# A nanobody against an archaeal DUF2203 protein

The target is an archaeal protein of the DUF2203 family, or possibly one domain of it.

Target sequence: MEKTHLSLEEAEELITKIKPSIIKLMRINKVLLLLKSVRIEYDDPHMSMTYNLRKKKKLYKLSYDFYNLLDKLHTQGCLVRDLNRGEVDFHSMFDGREIMLCWQISEKNIRYWHEADGGRETKKPVSMLIKIRKRLI

Its binding site is a largely helical surface bordered by a short strand, and the binder is a nanobody of 118 residues.

Starting nanobody: EVQLQASGGGLVQPGGSLRLSCAASGILLLYLDLSWYRQAPGKQREVVATIVGGFIEEYQDSVEGRFTISRDMAKNTVYLQMNSLKPEDTAVYFCNALDKRDGPRNYWGQGTQVTVSS

Predicted starting complex, target first:
């Protein structure tokens, strides 16, 4: 399946559509982590078994919803990097090579990019992409 | 460019503990099914623990309750905490990552030896 590559403009437009999905992923992730961390033991073994079965059923359902949503975002060109910080990259192209556009959910717009094989620590301002285009004109 | 680097093996007495680490580079763990496998001399490689989609932990019956698989997304690292080790846990341990996006691809780390002996 070929990767979806987005221009800066296309990625900016996609943000409003995917923001609810990213928030949902962050919420589901927190619920899953909490569910995995809580242990309840009742004096009655039957109550403990019932609790553990319900917990397992919830864990599977939420995991399925989480994974399915994550996969849908991937097909749109959206790569979720960090769910605690709400960090997202978009697959893009610049000057014939693959780059990543970097967005964090607390930001209104995409402000940074990095090389496709780089980490977010190598991020650079998107203004560099705009300046390069103006020079070519 | 995807690399898995396993470490943390060693020699330990029965009842002891070890923590194996597998650091990934070139790929994000969030999108992967993660497993630990082991291979004892003369035996086939067998799955020990798996994280499916980062949430569902599955264990071989013989290690359930003693081993815990986990991941640290900030360090892009998967772990296997091994407690109450027994001589039958002696093996070379391997980490595995399965990327199901765009066709299944398996990535294997190099093995790390775990020896449980008096």
């Amino acid at each position: 399946m070929e990767k979806t590559h987005l221009s800066l403009e296309e990625a900016e437009e996609l943000i409003t559509k995917i923001k609810p999905s990213i928030i949902k992923l962050m919420r589901i992730n927190k619920v899953l982590l909490l569910l995995k961390s809580v242990r309840i033991e009742y004096d009655d073994p039957h109550m403990s078994m019932t609790y553990n079965l319900r917990k397992k059923k919830k864990l599977y359902k939420l995991s399925y919803d989480f994974y399915n949503l994550l996969d849908k975002l991937h097909t749109q060109g959206c790569l979720v990097r960090d769910l605690n910080r709400g960090e997202v990259d978009f697959h893009s192209m610049f000057d014939g090579r693959e780059i990543m556009l970097c967005w964090q959910i607390s930001e209104k717009n995409i402000r940074y990019w990095h090389e496709a094989d780089g980490g977010r620590e190598t991020k650079k301002p998107v203004s560099m992409l705009i300046k390069i285009r103006k020079r070519l004109i | 460019e995807v690399q898995l680097q396993a470490s943390g093996g060693g020699l330990v007495q029965p009842g002891g503990s070890l923590r194996l680490s597998c650091a990934a580079s070139g790929i994000l763990l969030l999108y992967l099914d993660l497993s630990w496998y082991r291979q004892a001399p003369g035996k086939q490689r067998e799955v020990v623990a798996t994280i499916v989609g980062g949430f569902i932990e599955e264990y071989q019956d013989s290690v359930e309750g003693r081993f815990t698989i986990s991941r640290d997304m900030a360090k892009n690292t998967v772990y296997l905490q091994m407690n109450s080790l027994k001589p039958e846990d002696t093996a070379v341990y391997f980490c595995n990552a399965l990327d199901k996006r765009d066709g299944p691809r398996n990535y294997w780390g190099q093995g790390t030896q775990v020896t449980v002996s008096s």

Residues are numbered sequentially along each chain, not by an antibody scheme. Every structure and binding effect here is computed, and none is measured in a laboratory. Each mutant is built on the running best and compared with it.

## CDR2 on the helices, CDR1 on the strand

Is the Phe55→Asn mutant expected to keep, gain or lose binding to the target?

Prediction: Likely to lose binding, by a wide margin. The binder's Phe55, in CDR2, rests against the target's Leu32, Ser63 and Phe66. With asparagine there, no dependable bound arrangement emerges. A small amide probably cannot replace a broad ring on this mostly greasy patch, so the starting design remains the running best.

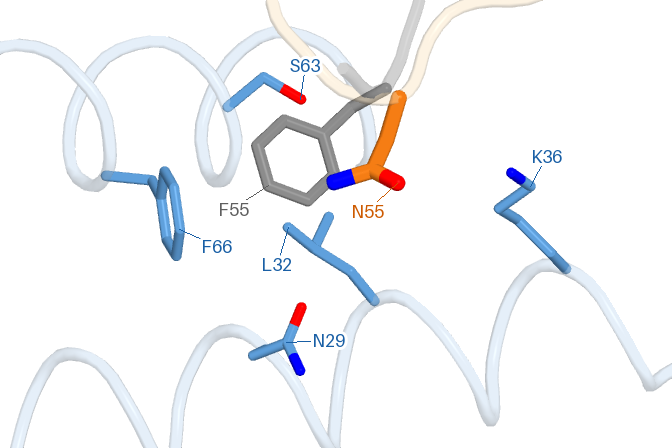
Phe55→Asn near the target's Leu32, Ser63 and Phe66, with the old side chain gray, the new one orange and target residues blue. These views use one predicted model apiece and draw its polar contacts as dashes; the text goes by what most predictions agree on, which may be fewer bonds.

What is our best estimate for Leu28→Glu: does it strengthen, weaken or preserve binding?

Prediction: Weakens it greatly, by this estimate. Leu28, in CDR1, lies against the target's strand at Leu79 and Arg81. Glutamate might seem a natural partner for arginine, but the mutant finds no convincing placement. The leucine likely supplies nonpolar contact that a charged group cannot, and it stays.

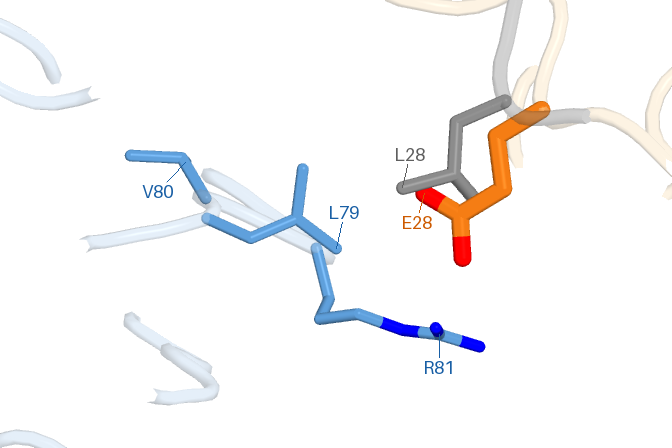
Leu28→Glu, laid onto the earlier design's pose, beside the target's Leu79, Val80 and Arg81.

Is the interaction likely to be reinforced by Phe55→Met together with Ile56→Gln?

Prediction: No, likely badly undermined. Next to Phe55 in CDR2, Ile56 covers the target's Leu59, Tyr60 and Ser63. This mutant trades a ring for a flexible chain and a hydrocarbon for an amide, and its position on the target becomes uncertain. Either substitution could be responsible, and neither is kept.

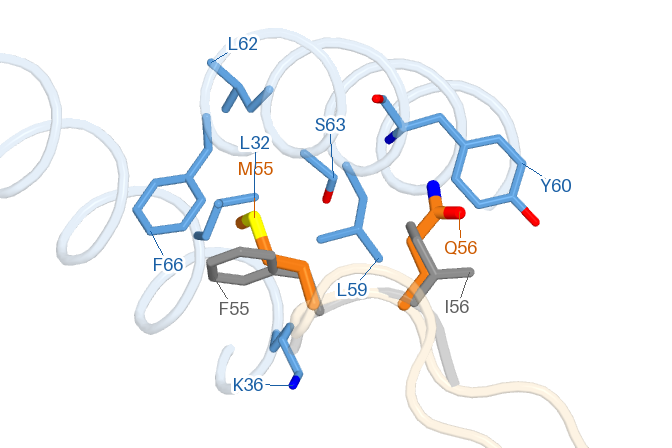
Phe55→Met and Ile56→Gln, laid onto the earlier design's pose, near the target's Leu32, Leu59, Tyr60, Ser63 and Phe66.

## Around the target's Phe66 and Tyr67

How do Gly53→Asn and Lys100→Arg together affect recognition of the target?

Prediction: Recognition looks essentially the same. Gly53, in CDR2, only grazes the target's Tyr67, and Lys100, in CDR3, has no consistent partner. Both new side chains settle against Tyr67, while the binder's Leu28 loses touch with the target's Leu79. The gains and the loss may cancel, and the running best is unchanged.

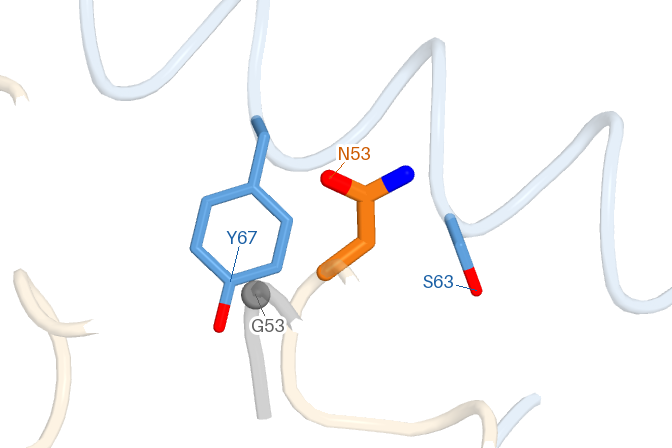
Gly53→Asn beside the target's Ser63 and Tyr67.

Is the pairing of Phe55→Ile with Asp102→Arg favourable or unfavourable for binding?

Prediction: Strongly unfavourable. Isoleucine keeps position 55 hydrophobic but lacks the flat ring that meets the target's Leu32 and Phe66. Arginine reverses the charge at CDR3 position 102, where aspartate just brushes the target's Met1 and His74. No reliable complex is modelled, and the pair is dropped. Losing Phe55 is a plausible cause, given the earlier mutants, but the arginine may contribute.

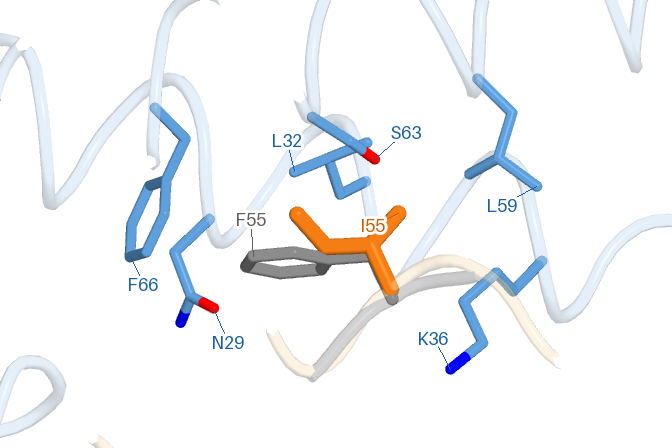
Phe55→Ile, laid onto the earlier design's pose, near the target's Leu32, Ser63 and Phe66.

## CDR1 between helix and strand

Should we prioritize Tyr31→Met with Gly53→Ala when choosing which binders to make?

Prediction: No, deprioritize it; expected binding falls steeply. Tyr31, in CDR1, spans the target's helical Leu70 and strand residue Leu79, and hydrogen-bonds to the backbone of Val80. Methionine has neither its ring nor its hydroxyl, while alanine adds just a methyl group near the target's Tyr67. The mutant has no well-defined binding mode and is set aside. Suspicion falls on the methionine, though this pair cannot prove it.

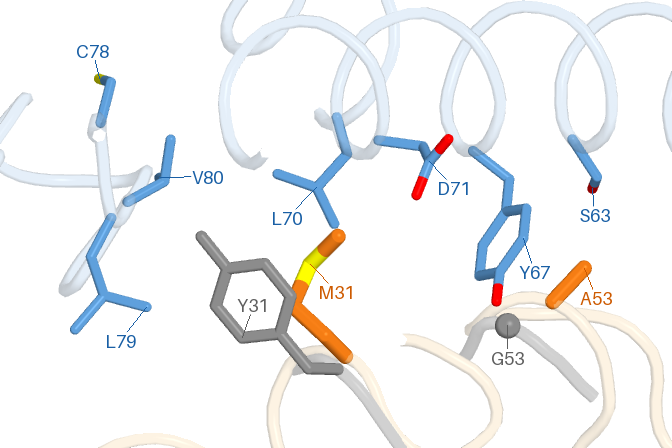
Tyr31→Met and Gly53→Ala, laid onto the earlier design's pose, near the target's Tyr67, Leu70, Leu79 and Val80.

Would a mutant carrying Leu30→Tyr and Arg101→Trp keep, gain or lose binding?

Prediction: Likely to lose a great deal of binding. Leu30, in CDR1, nestles among the target's Phe66, Leu70 and Val80, and Arg101, in CDR3, leans on His74. With both replaced by bulky rings, the nanobody cannot be placed with confidence. Tyrosine may crowd the leucine's hollow, or tryptophan may fit poorly. Both original residues remain.

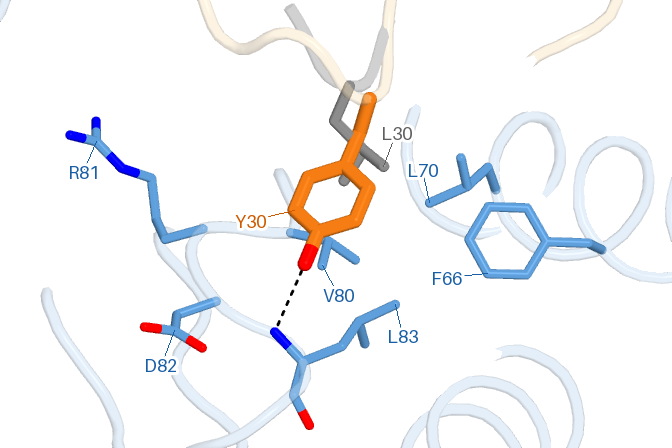
Leu30→Tyr among the target's Phe66, Leu70 and Val80.

Does Tyr31→Leu alone strengthen, weaken or preserve binding?

Prediction: Weakens it sharply, by this estimate. Leucine ought to suit the target's Leu70 and Leu79 chemically, yet no trustworthy complex results. It is shorter than tyrosine, and its side chain cannot hydrogen-bond to the Val80 backbone. Hydrophobicity alone appears insufficient, so Tyr31 stays.

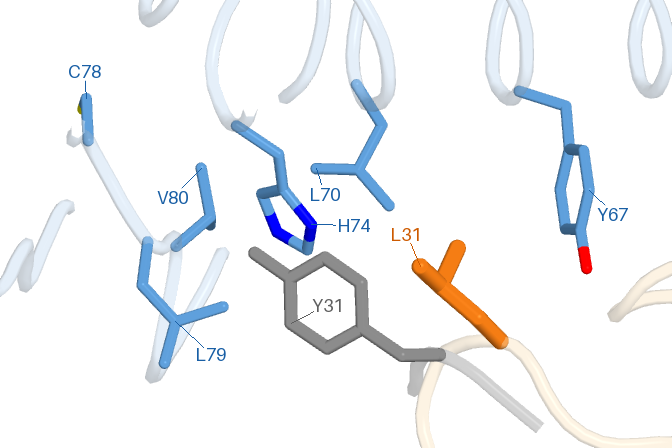
Tyr31→Leu near the target's Leu70, Leu79 and Val80.

## The loops around the target's Leu70 and His74

Is Asp102→Trp likely to reinforce the interaction?

Prediction: Yes, likely reinforced. Where aspartate only skims the target's Met1 and His74, tryptophan lies against both. The binder's neighbouring Arg101 also leaves His74 to rest on the target's Tyr67 and form a salt bridge with Asp71. The gain may come from the larger ring, the repositioned arginine or both. This mutant becomes the running best.

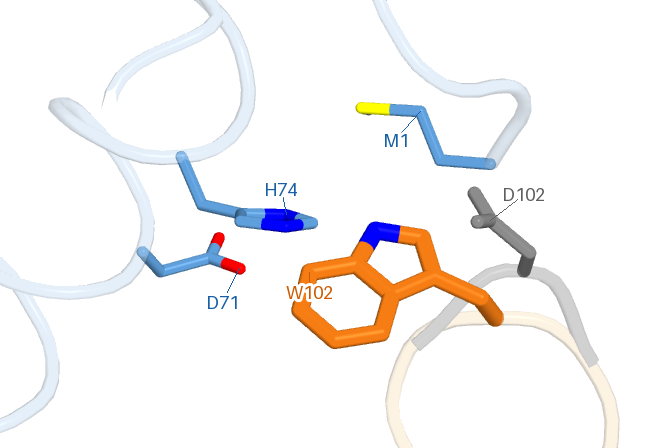
Asp102→Trp near the target's Met1, Asp71 and His74.

What does Tyr31→Lys do to recognition of the target?

Prediction: Recognition suffers severely. Lysine is long and can donate hydrogen bonds, but it would bring a charge to where tyrosine meets the target's Leu70, Leu79 and Val80 backbone. No credible bound structure is found. A flexible, charged chain seems a poor stand-in for the rigid ring, and it is not adopted.

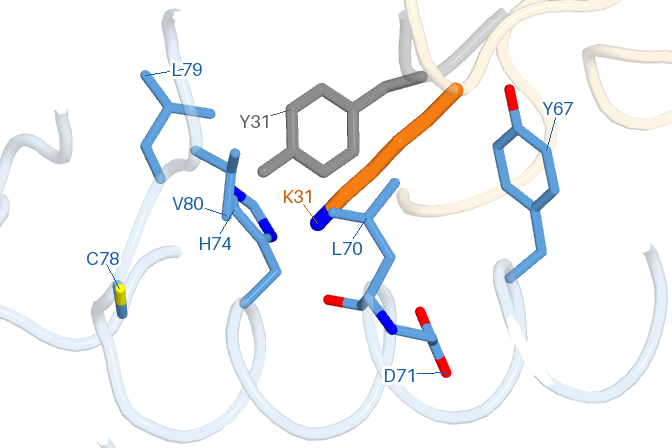
Tyr31→Lys, laid onto the earlier design's pose, near the target's Leu70, Leu79 and Val80.

Are Gly54→Asn and Arg101→Phe, made together, favourable or unfavourable for binding?

Prediction: Favourable. In CDR2, Gly54 hardly reaches the target's Tyr67, whereas Asn54 sits against Phe66. Phe101 gives up the salt bridge but lies along the target's Tyr67, Leu70, Asp71 and His74, with a backbone hydrogen bond to His74. The binder's Trp102 also gains contact with the target's Leu79.

There are costs: the binder's Leu30 and Gly53 lose backbone hydrogen bonds to the target's Tyr67 and Ser63 respectively, and Phe55 parts from Tyr67. Broader packing plausibly outweighs these, though the credit cannot be divided between the substitutions. Both enter the running best.

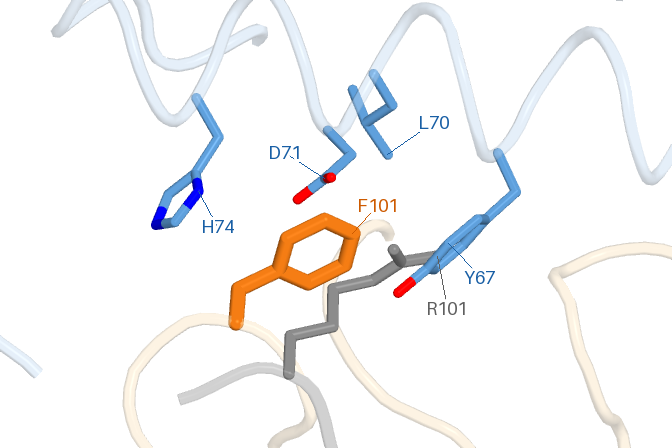
Arg101→Phe beside the target's Tyr67, Leu70, Asp71 and His74.

Does Phe101→Leu deserve priority among the binders we might make?

Prediction: No; expected binding falls far. Leucine retains contact with the target's Asp71 but loses Tyr67, Leu70 and His74. Elsewhere, the binder's Tyr31 gains packing on the target's Val80 and Glu57 on Lys36, while Phe55 loses Ser63 and its backbone hydrogen bond to Lys36. Leucine is probably too small to cover this stretch of helix, so Phe101 is retained.

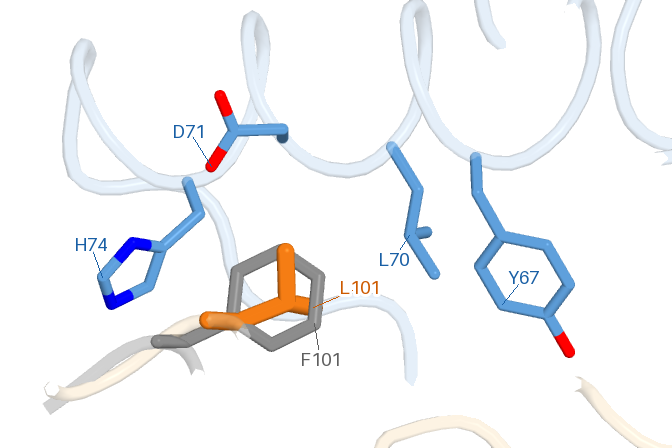
Phe101→Leu beside the target's Tyr67, Leu70, Asp71 and His74.

Is Phe101→Tyr expected to keep, gain or lose binding?

Prediction: Likely to lose binding, and heavily. Tyrosine hydrogen-bonds to the target's Asp71 and still touches His74, but contact with Tyr67 and Leu70 disappears, as does the backbone bond to His74. The binder's Phe55 again loses its bond to the target's Lys36. Accommodating the hydroxyl may draw the ring off its nonpolar seat, a poor exchange for one new hydrogen bond. Phe101 stays.

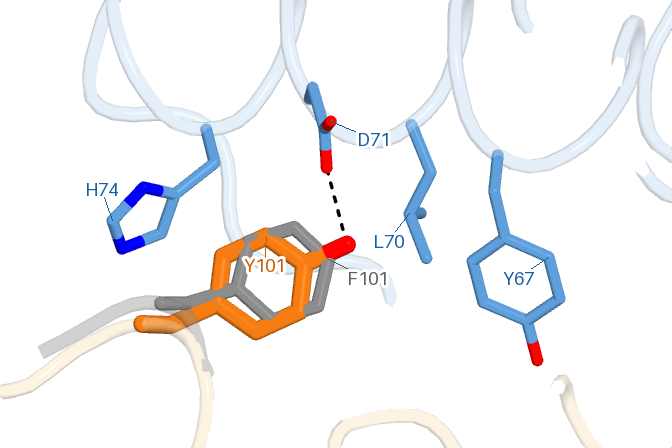
Phe101→Tyr beside the target's Tyr67, Leu70, Asp71 and His74.

By our best estimate, does Gly53→Leu with Trp102→Asp strengthen, weaken or preserve binding?

Prediction: Strengthens it, by this estimate. Gly53 scarcely meets the target's Ser63, whereas leucine presses on both Ser63 and Tyr67. Restoring Asp102 trades tryptophan's contacts with the target's Lys3, His74 and Leu79 for a hydrogen bond to His74. The binder's Tyr31 now reaches His74 too, while Phe55 loses Ser63 and Phe101 loses its backbone bond to His74.

Leucine may fill spare room, and the tryptophan may matter less now that Phe101 is present, but neither idea is tested separately. Both substitutions pass into the running best.

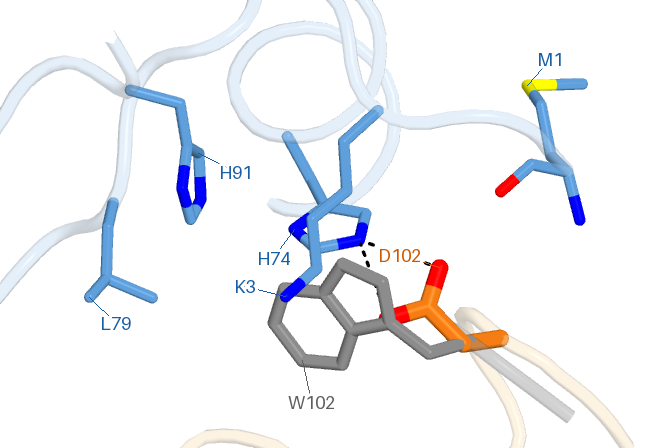
Trp102→Asp near the target's Lys3, His74 and Leu79.

Is the interaction likely to be reinforced by Tyr31→Gln?

Prediction: No, likely deeply undermined. Tyr31 now touches the target's Leu70, His74 and Leu79 while bonding to the Val80 backbone. Glutamine can form hydrogen bonds but offers little nonpolar surface, and the mutant has no settled place on the target. Like the other replacements here, it suggests a need for tyrosine's shape and chemistry together, and it is discarded.

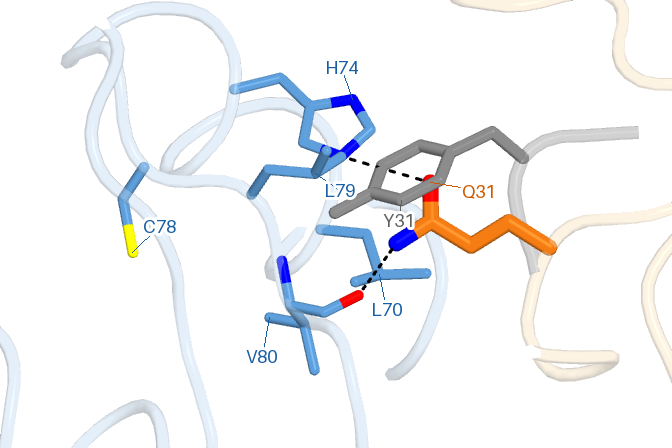
Tyr31→Gln near the target's Leu70, His74, Leu79 and Val80.

## What this target wants

The overall best design carries Gly53→Leu, Gly54→Asn and Arg101→Phe, with position 102 back at its original aspartate. It is predicted to bind far better than the start, through a confidently modelled interface.

Final nanobody: EVQLQASGGGLVQPGGSLRLSCAASGILLLYLDLSWYRQAPGKQREVVATIVLNFIEEYQDSVEGRFTISRDMAKNTVYLQMNSLKPEDTAVYFCNALDKFDGPRNYWGQGTQVTVSS

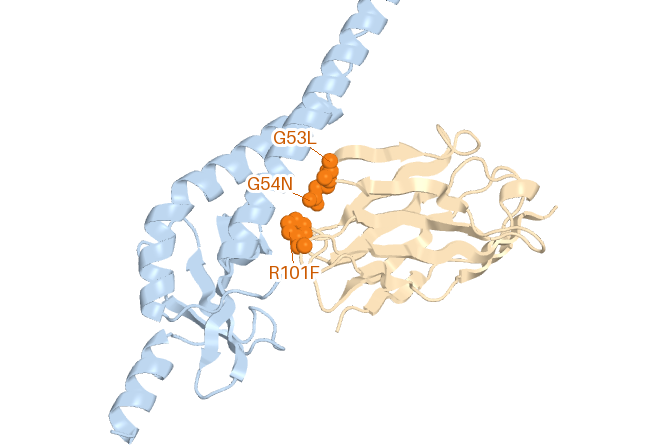
The whole final complex, with the target pale blue, the binder pale orange and the side chains that differ from the start as orange spheres.

The predictions favour three aromatic anchors on the binder. Tyr31 bridges helix and strand and bonds to the target's Val80 backbone. Phe55 ends up against the target's Asn29, Leu32, Leu33, Lys36 and Phe66. Phe101 lies along the helix from Tyr67 to His74.

Around them, the predictions favour aliphatic side chains: Leu28 on the strand, Leu30 in the hollow by Phe66, and Leu53 and Ile56 near Ser63, although the evidence for those last three comes from paired substitutions. Polar residues complete the modelled interface, with Asn54 against the target's Phe66, Glu57 salt-bridged to Lys36 and Glu58 hydrogen-bonded to Tyr60. Position 102 can take tryptophan or aspartate, depending on the rest of the design.

The predictions argue against non-aromatic replacements for the anchors, a negative charge at position 28 and an added hydroxyl on Phe101. Above all, they favour preserving well-fitted nonpolar contact over giving it up for a hydrogen bond or a possible salt bridge.